Fitting a minibinder to a deazaflavin-dependent oxidoreductase

How do you grip a surface that mixes greasy side chains with bare backbone and scattered charges? Nonpolar groups gain from being covered, but polar groups stripped of water need new partners. That is the problem posed by this site on a nitroreductase family deazaflavin-dependent oxidoreductase from Micromonospora. The structures and outcomes here are all computed rather than measured, and real binding may differ.

The target: MDTMDPAEFNADVVERFRAGGGQVGGPLADTPLILVHHIGRRSGVERVVPLAYLSRPHGRFLIVAANGGSETHPAWYYNLKANPEVTVEVGTETFRVVARQLNAAERSALWPTIVEMAPAVGMFQSMTDRAIPVFVLTPQGRLGARCDTC

Our starting binder, of 65 residues: MSKKLSEAAQLYSFLGPEYSPEEAEKELEKNKKFLKKNPELAKKWKELFKRMRKANKEIKDYLNQ

Computed backbone of the complex, before any changes:
């Protein structure tokens, strides 16, 4: 019925994320959350989705389009494919990233690490023939080179 | 970062913030023939959805405080 409306639920998480400087608290304490501002491929309307992420070297992030093991990708997947340069919020910082879907070889190489950190993803993958997509989000900037001159 | 994500984080994020646990369960039950041939997996599915519902309720209750 209405008790589990995803849009209202996500809006509450976003509100708490912003009020708490990137920390939602409670059951999501210590959860690395990223707000992804994805752009509707048809409407052009910017929308915000809160996702857990996994860190990668050089300030990159992984996000996983598991969609609960569904046979369809989430809407934000299609939006990121169509408009990959997007704004994200992490902690109190807001900045630009480029989203890129990992190819089959890259995904295969990282999948054990992803499942080790998030075992539920392995369960969701076992429930669908869809290869669950993984995006890497790369900050626009010089994150990897900034300290070389220090 | 070497720590596993919390169960709530895993279930919230990987359920797909566009689906409720009820909608996700409905989608996965479309695989009835496969699940009938795999009863151990079907049991794990039921347990996973119970945990997802509980996790989402706990998060929602917390946010409403």
């Amino acid at each position: 019925m209405d008790t589990m409306d995803p849009a209202e639920f996500n809006a509450d998480v976003v509100e708490r994320f912003r009020a708490g400087g990137g920390q939602v608290g409670g059951p999501l304490a210590d959860t690395p959350l990223i707000l992804v501002h994805h752009i509707g491929r048809r409407s052009g309307v910017e929308r915000v989705v809160p996702l857990a992420y996994l860190s990668r070297p050089h300030g990159r992030f992984l996000i996983v389009a598991a969609n609960g093991g569904s046979e369809t990708h989430p809407a934000w997947y299609y939006n990121l494919k169509a408009n990959p340069e997007v704004t994200v919020e992490v902690g109190t910082e807001t900045f630009r990233v480029v989203a890129r879907q990992l190819n089959a070889a890259e995904r295969s190489a990282l999948w054990p690490t992803i499942v080790e950190m998030a075992p539920a993803v392995g369960m969701f993958q076992s429930m669908t023939d869809r290869a669950i997509p993984v995006f890497v989000l790369t900050p626009q900037g010089r994150l990897g080179a900034r300290c070389d001159t220090c | 970062m070497s720590k596993k994500l919390s169960e709530a984080a895993q279930l919230y994020s990987f359920l797909g913030p566009e689906y409720s646990p009820e909608e996700a369960e409905k989608e996965l039950e479309k695989n009835k023939k496969f699940l009938k041939k795999n009863p151990e997996l079907a049991k794990k599915w039921k347990e996973l959805f119970k945990r997802m519902r509980k996790a989402n309720k706990e998060i929602k209750d917390y946010l409403n405080q």

Each step edits the running best and is compared with it.

Step 1. We begin with L15F, and predicted binding is enhanced. In the binder's first helix, leucine offers only a backbone hydrogen bond to the target's G68. Phenylalanine keeps that bond and lays its ring against G68 and F124, plausibly a good use of a flat side chain beside glycine. We keep it.

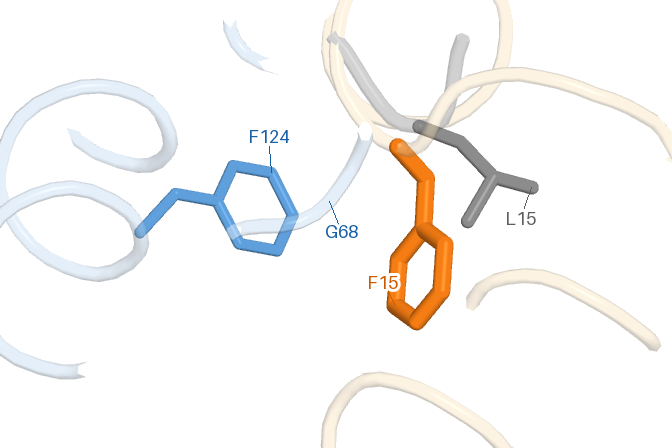
L15F beside the target's G68 and F124, with the old side chain gray, the new one orange and target residues blue. Throughout, dashed lines are the polar contacts of just the one model drawn; the text follows the consensus of the predictions, so the two can differ.

Step 2. P21Y with K60Y probably improves binding, the model says. In the second helix, Y21 reaches the target's M4 and P6, where proline had no steady contact. In the third, lysine touched the target's M4, and Y60 adds F9. Both rings cover nonpolar surface, so either could be responsible. Both go forward.

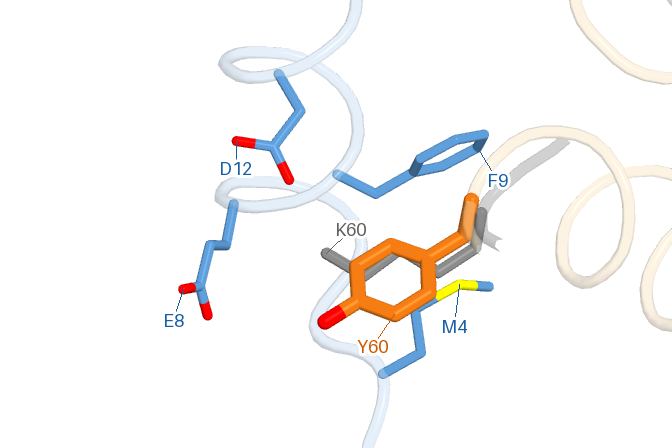
K60Y with the target's M4, E8, F9 and D12.

Step 3. It would seem that Y60V with L63F leaves predicted affinity far lower. Valine still touches the target's M4 and F9. F63, near the binder's end, keeps leucine's contacts with the target's F9, D12, V13 and R16, adding V24 and a backbone hydrogen bond to R16. These contacts don't explain the drop, and we discard the pair.

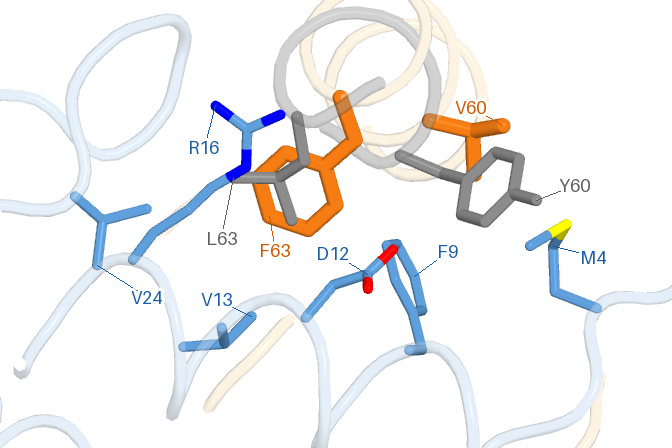
L63F and Y60V with the target's M4, F9, D12, V13, R16 and V24.

Step 4. With Y12D, predicted binding is greatly diminished. This first-helix tyrosine lies against the target's F9, N10, V13, L28 and P50 and hydrogen-bonds to N10. Aspartate retains only F9, and the binder shifts. A short, charged side chain is presumably a poor filler for this largely nonpolar pocket.

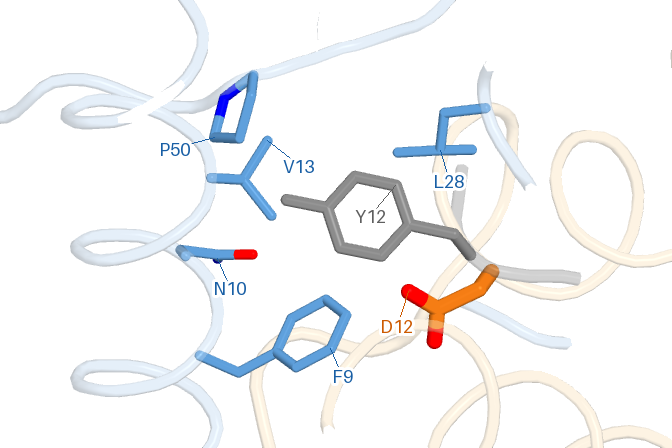
Y12D with the target's F9, N10, V13, L28 and P50.

Step 5. S13Y probably impairs binding severely, by this prediction. Serine hydrogen-bonds to the backbone of the target's A52. Tyrosine gives up that bond and lies against the target's L28, L33, P50 and A52, while the binder's Y12 loses its packing against N10 and P50. In this arrangement the neighbouring rings may compete for room. Serine stays.

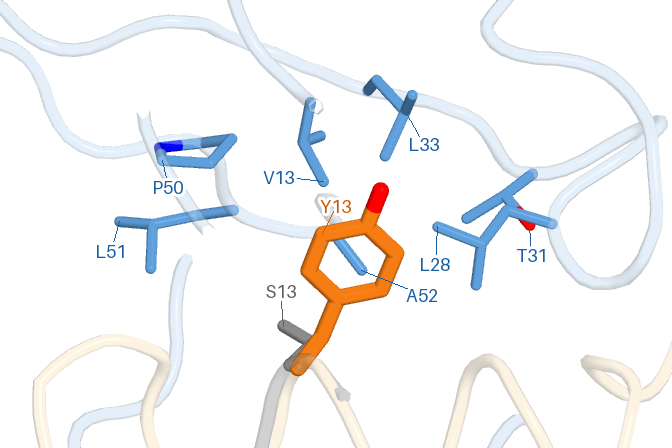
S13Y with the target's V13, L28, T31, L33, P50, L51 and A52.

Step 6. It would seem that N31F, W45Y and L63F together leave predicted affinity higher. Position 31, in the second helix, trades the target's E71 for M123 and M127, flexible partners that suit a ring. Position 45, in the third, trades M127 and a hydrogen bond to G68's backbone for M123. F63 leaves the target's D12 and gains M4, V24 and L28. The binder also repositions, so the credit can't be divided here. We keep all three.

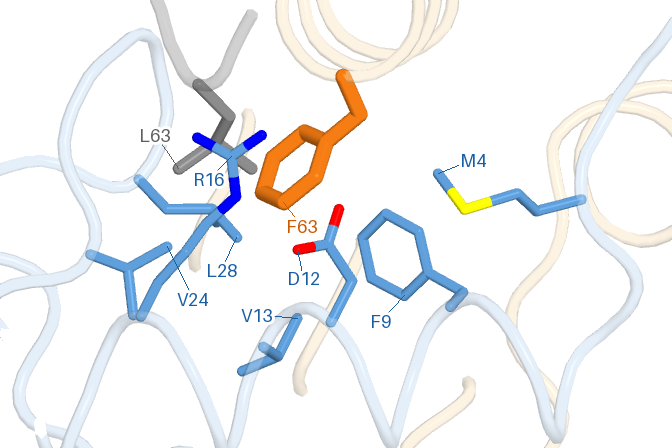
L63F, with the old binder laid onto the new pose, among the target's M4, F9, D12, V13, R16, V24 and L28.

Step 7. With Q10I, F14N and P17Q, predicted binding is diminished. Isoleucine cannot make glutamine's hydrogen bond to the backbone of the target's A120. Asparagine at 14 still bonds to the target's N67 and G68, but loses the ring's packing against A66, G68, G69 and I132. In the binder's following loop, Q17 gains a hydrogen bond to the target's H38 but loses W76 and a backbone bond to N10. Any of these losses could matter, and none of the edits stays.

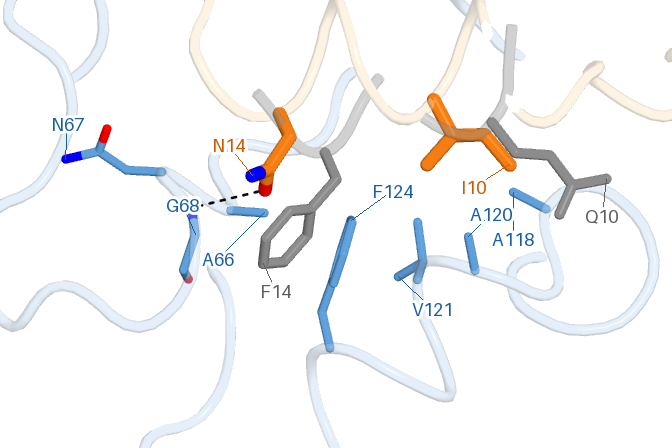
F14N and Q10I with the target's A66, N67, G68, A118, A120, V121 and F124.

Step 8. S2E with Y19G probably impairs binding badly in the model. Near the binder's N-terminus, serine and glutamate alike only graze the target's M117. In the loop after the first helix, Y19 rests against the target's F9, which glycine hardly reaches. Losing the ring and loosening the loop is a plausible cause, though the pair doesn't isolate it. We drop both.

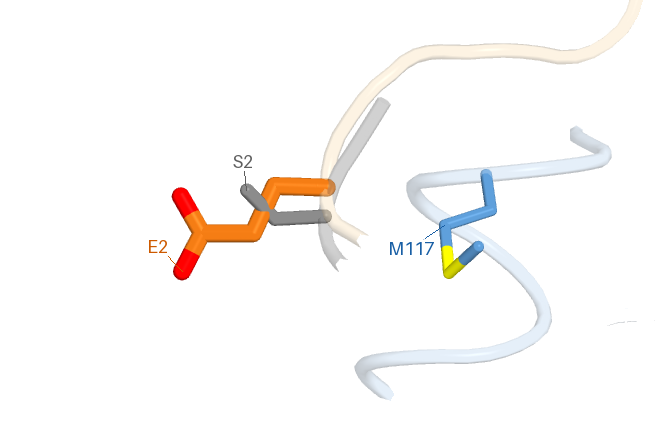
S2E near the target's M117.

Step 9. It would seem that F63L, a reversal, leaves predicted affinity much lower. Leucine holds the target's F9, V13 and R16 but lets go of M4, V24 and L28. This single edit shows that the current design depends on F63, likely because the ring spans more of the patch. Step 3 warns that it is no guarantee in other company.

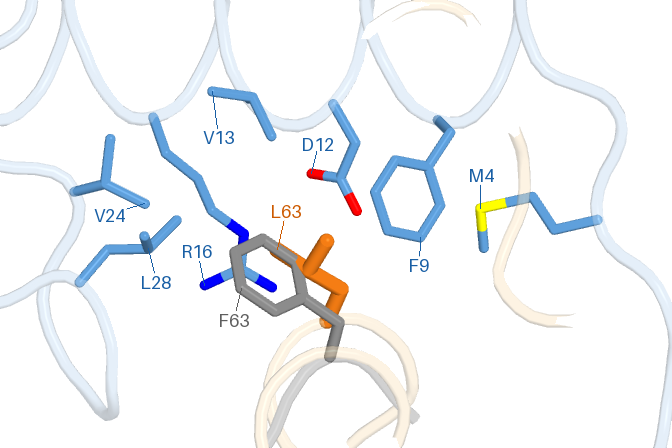
F63L with the target's M4, F9, D12, V13, R16, V24 and L28.

Step 10. With E27M, predicted binding is sharply diminished. This second-helix glutamate lies along the target's F124 and M127. You might expect methionine to suit them, but it contacts S70 instead, and the binder's L11 also loses F124. Where a side chain settles may matter more than how greasy it is. Glutamate stays.

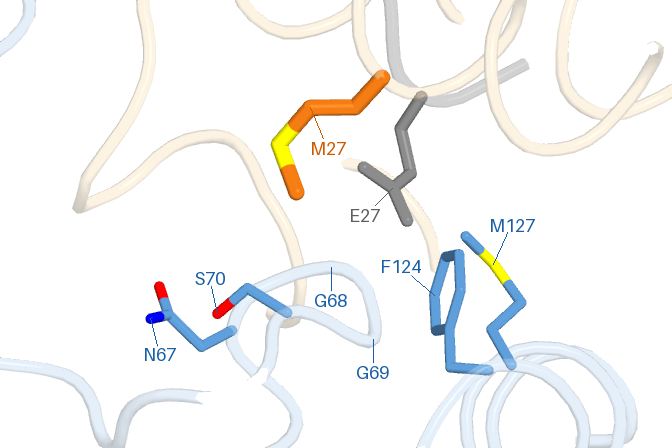
E27M with the target's N67, G68, G69, S70, F124 and M127.

Step 11. Y60D probably impairs binding greatly, according to the model. Tyrosine now touches the target's M1 and T3 and hydrogen-bonds to the backbone of D2. Aspartate loses all this and sits near the target's D12, and the binder shifts. Like-charge repulsion may compound the loss of the ring, so we keep tyrosine.

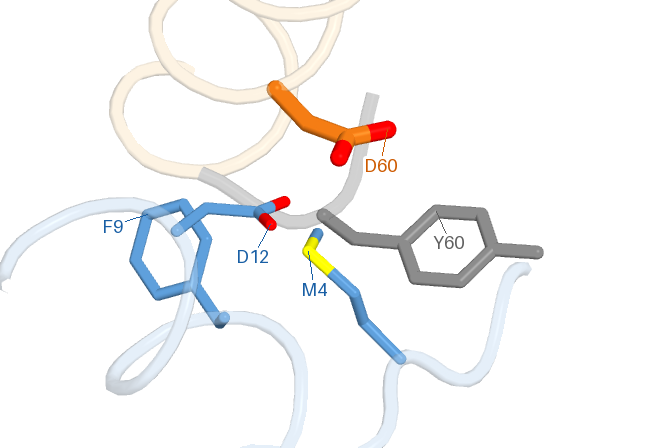
Y60D, with the old binder laid onto the new pose, near the target's M4, F9 and D12.

Step 12. It would seem that Y19Q with E22L leaves predicted affinity far lower. Glutamine only brushes the target's P6 and F9, where tyrosine sat against F9. Leucine, in the second helix, firms up a faint contact with the target's T3. We reject the pair. Both replacements of Y19 have now accompanied large losses, which suggests its ring matters, though neither came alone.

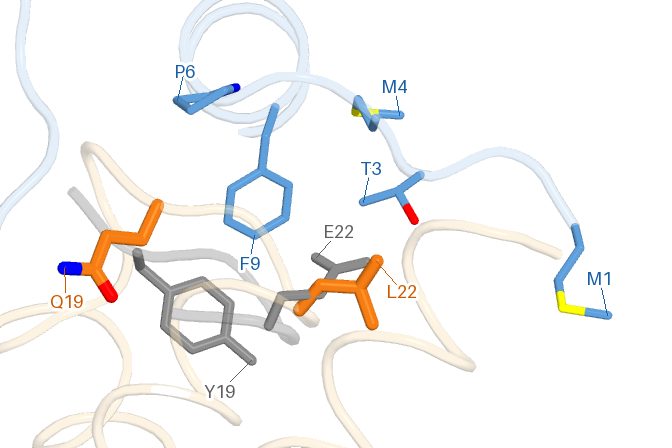
Y19Q and E22L with the target's M1, T3, M4, P6 and F9.

Step 13. With F34L, predicted binding is heavily diminished. This second-helix ring meets the target's S126 and M127, while leucine finds no steady contact. The binder's E27 and K30 lose M127 too, so the ring may hold this stretch of helix against the target. F34 stays.

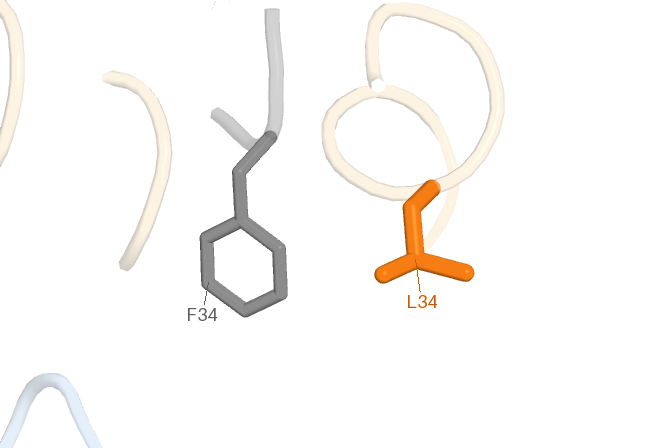
F34L, with the old binder laid onto the new pose and no target residue close enough to draw.

Step 14. S2E with S13Y probably improves binding in the model. E2 leaves the fringe of the target's M117 for S55. Serine 13 by now only skims the target, whereas tyrosine nestles among A52, Y53, L54, V64, A118 and V121 and hydrogen-bonds to the backbone of L62. Compare step 5: the ring now occupies a different pocket, away from Y12's partners, perhaps opened to it by the shift in step 6. Both edits go forward, their shares unresolved.

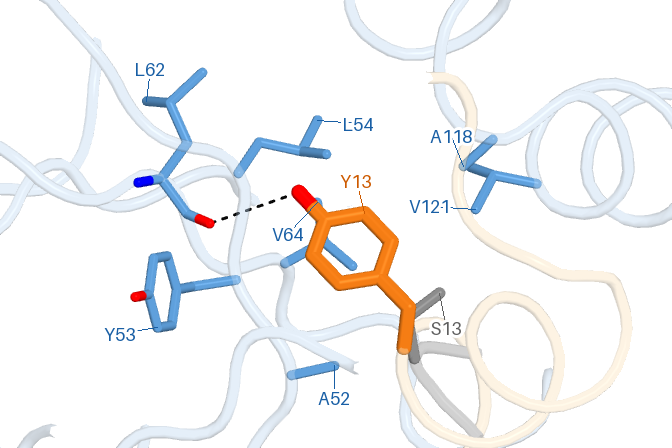
S13Y with the target's A52, Y53, L54, L62, V64, A118 and V121.

Step 15. It would seem that S6Q with E18D leaves predicted affinity much lower. Just before the first helix, glutamine gains a hydrogen bond to the backbone of the target's A29, where serine only grazed P27 and T31. In the loop, the shorter aspartate barely reaches the target's N67, which glutamate touched. The binder's Y13 also loses its hydrogen bond. Either edit could be the cause, and we keep neither.

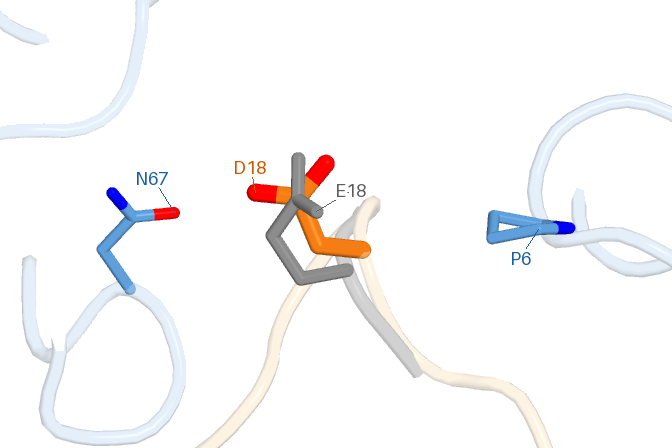
E18D with the target's P6 and N67.

Step 16. With E23K, predicted binding is roughly preserved. Lysine, in the second helix, rests against the target's P6, which glutamate only brushed, and the binder's E2 gains a salt bridge to the target's R56. These peripheral contacts apparently add little, and the running best stands.

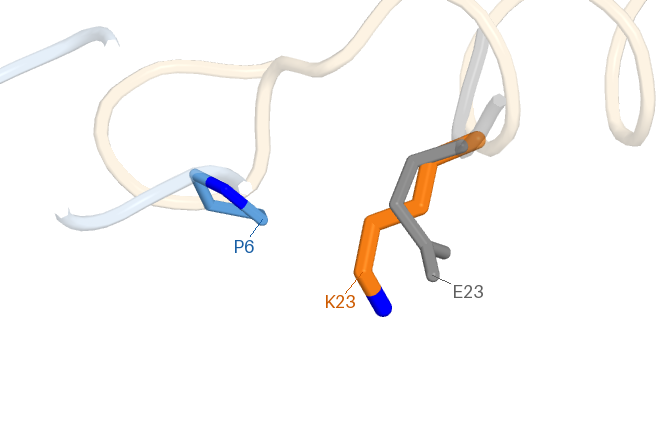
E23K beside the target's P6.

Step 17. Y13G probably impairs binding severely, the model says. Glycine empties the pocket, loses the bond to the target's L62 and barely meets L51, A52 and V64. It may also weaken the helix. This supports a role for Y13 in the present pose, and we retain it.

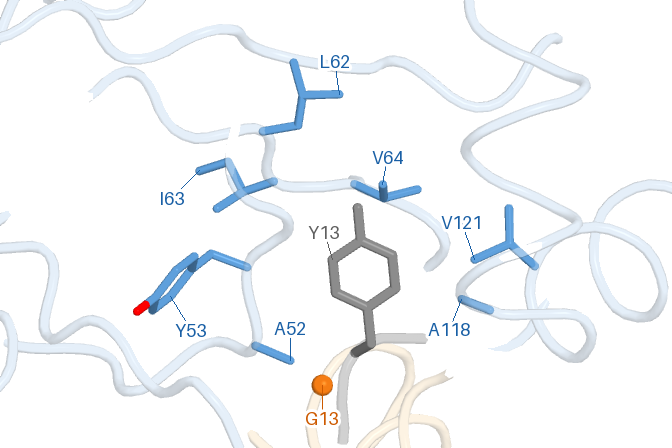
Y13G with the target's A52, Y53, L62, I63, V64, A118 and V121.

The overall best comes from step 14 and carries S2E, S13Y, L15F, P21Y, N31F, W45Y, K60Y and L63F. It is predicted to bind far better than the start, with a confidently modelled interface.

Its sequence: MEKKLSEAAQLYYFFGPEYSYEEAEKELEKFKKFLKKNPELAKKYKELFKRMRKANKEIYDYFNQ

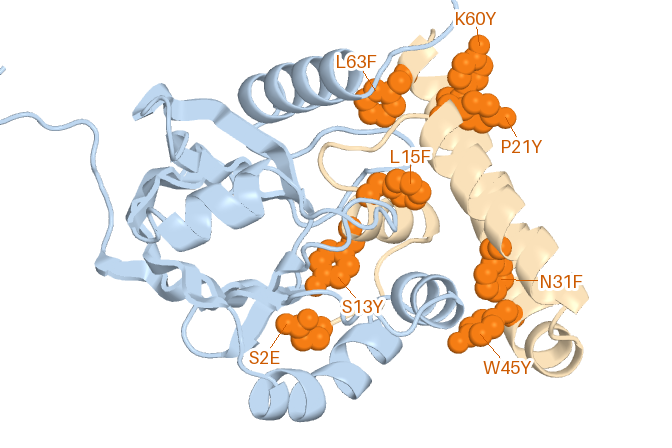
The final complex, target pale blue and binder pale orange, with side chains that differ from the start as orange spheres.

So what does this target want? The predictions favor aromatic rings at the centre of the binder's first helix. Y12 and Y13 each fill a largely nonpolar pocket and make a hydrogen bond, though Y13 suits only the later design. F15 covers the target's G68, and F14 lies along the same loop, with its importance less certain.

Around this core, the predictions favor F63 against the target's F9, V24 and L28, Y60 by the target's N-terminus, and probably Y19 against F9. On the second helix they favor F34 and E27 against the target's M127, where F31 also sits. Binder position 23 tolerates either charge.

They argue against shrinking these rings, against aspartate at binder positions 12 or 60, and against assuming that a greasier side chain or an extra contact must help. A ring appears to pay off only when the pose gives it room.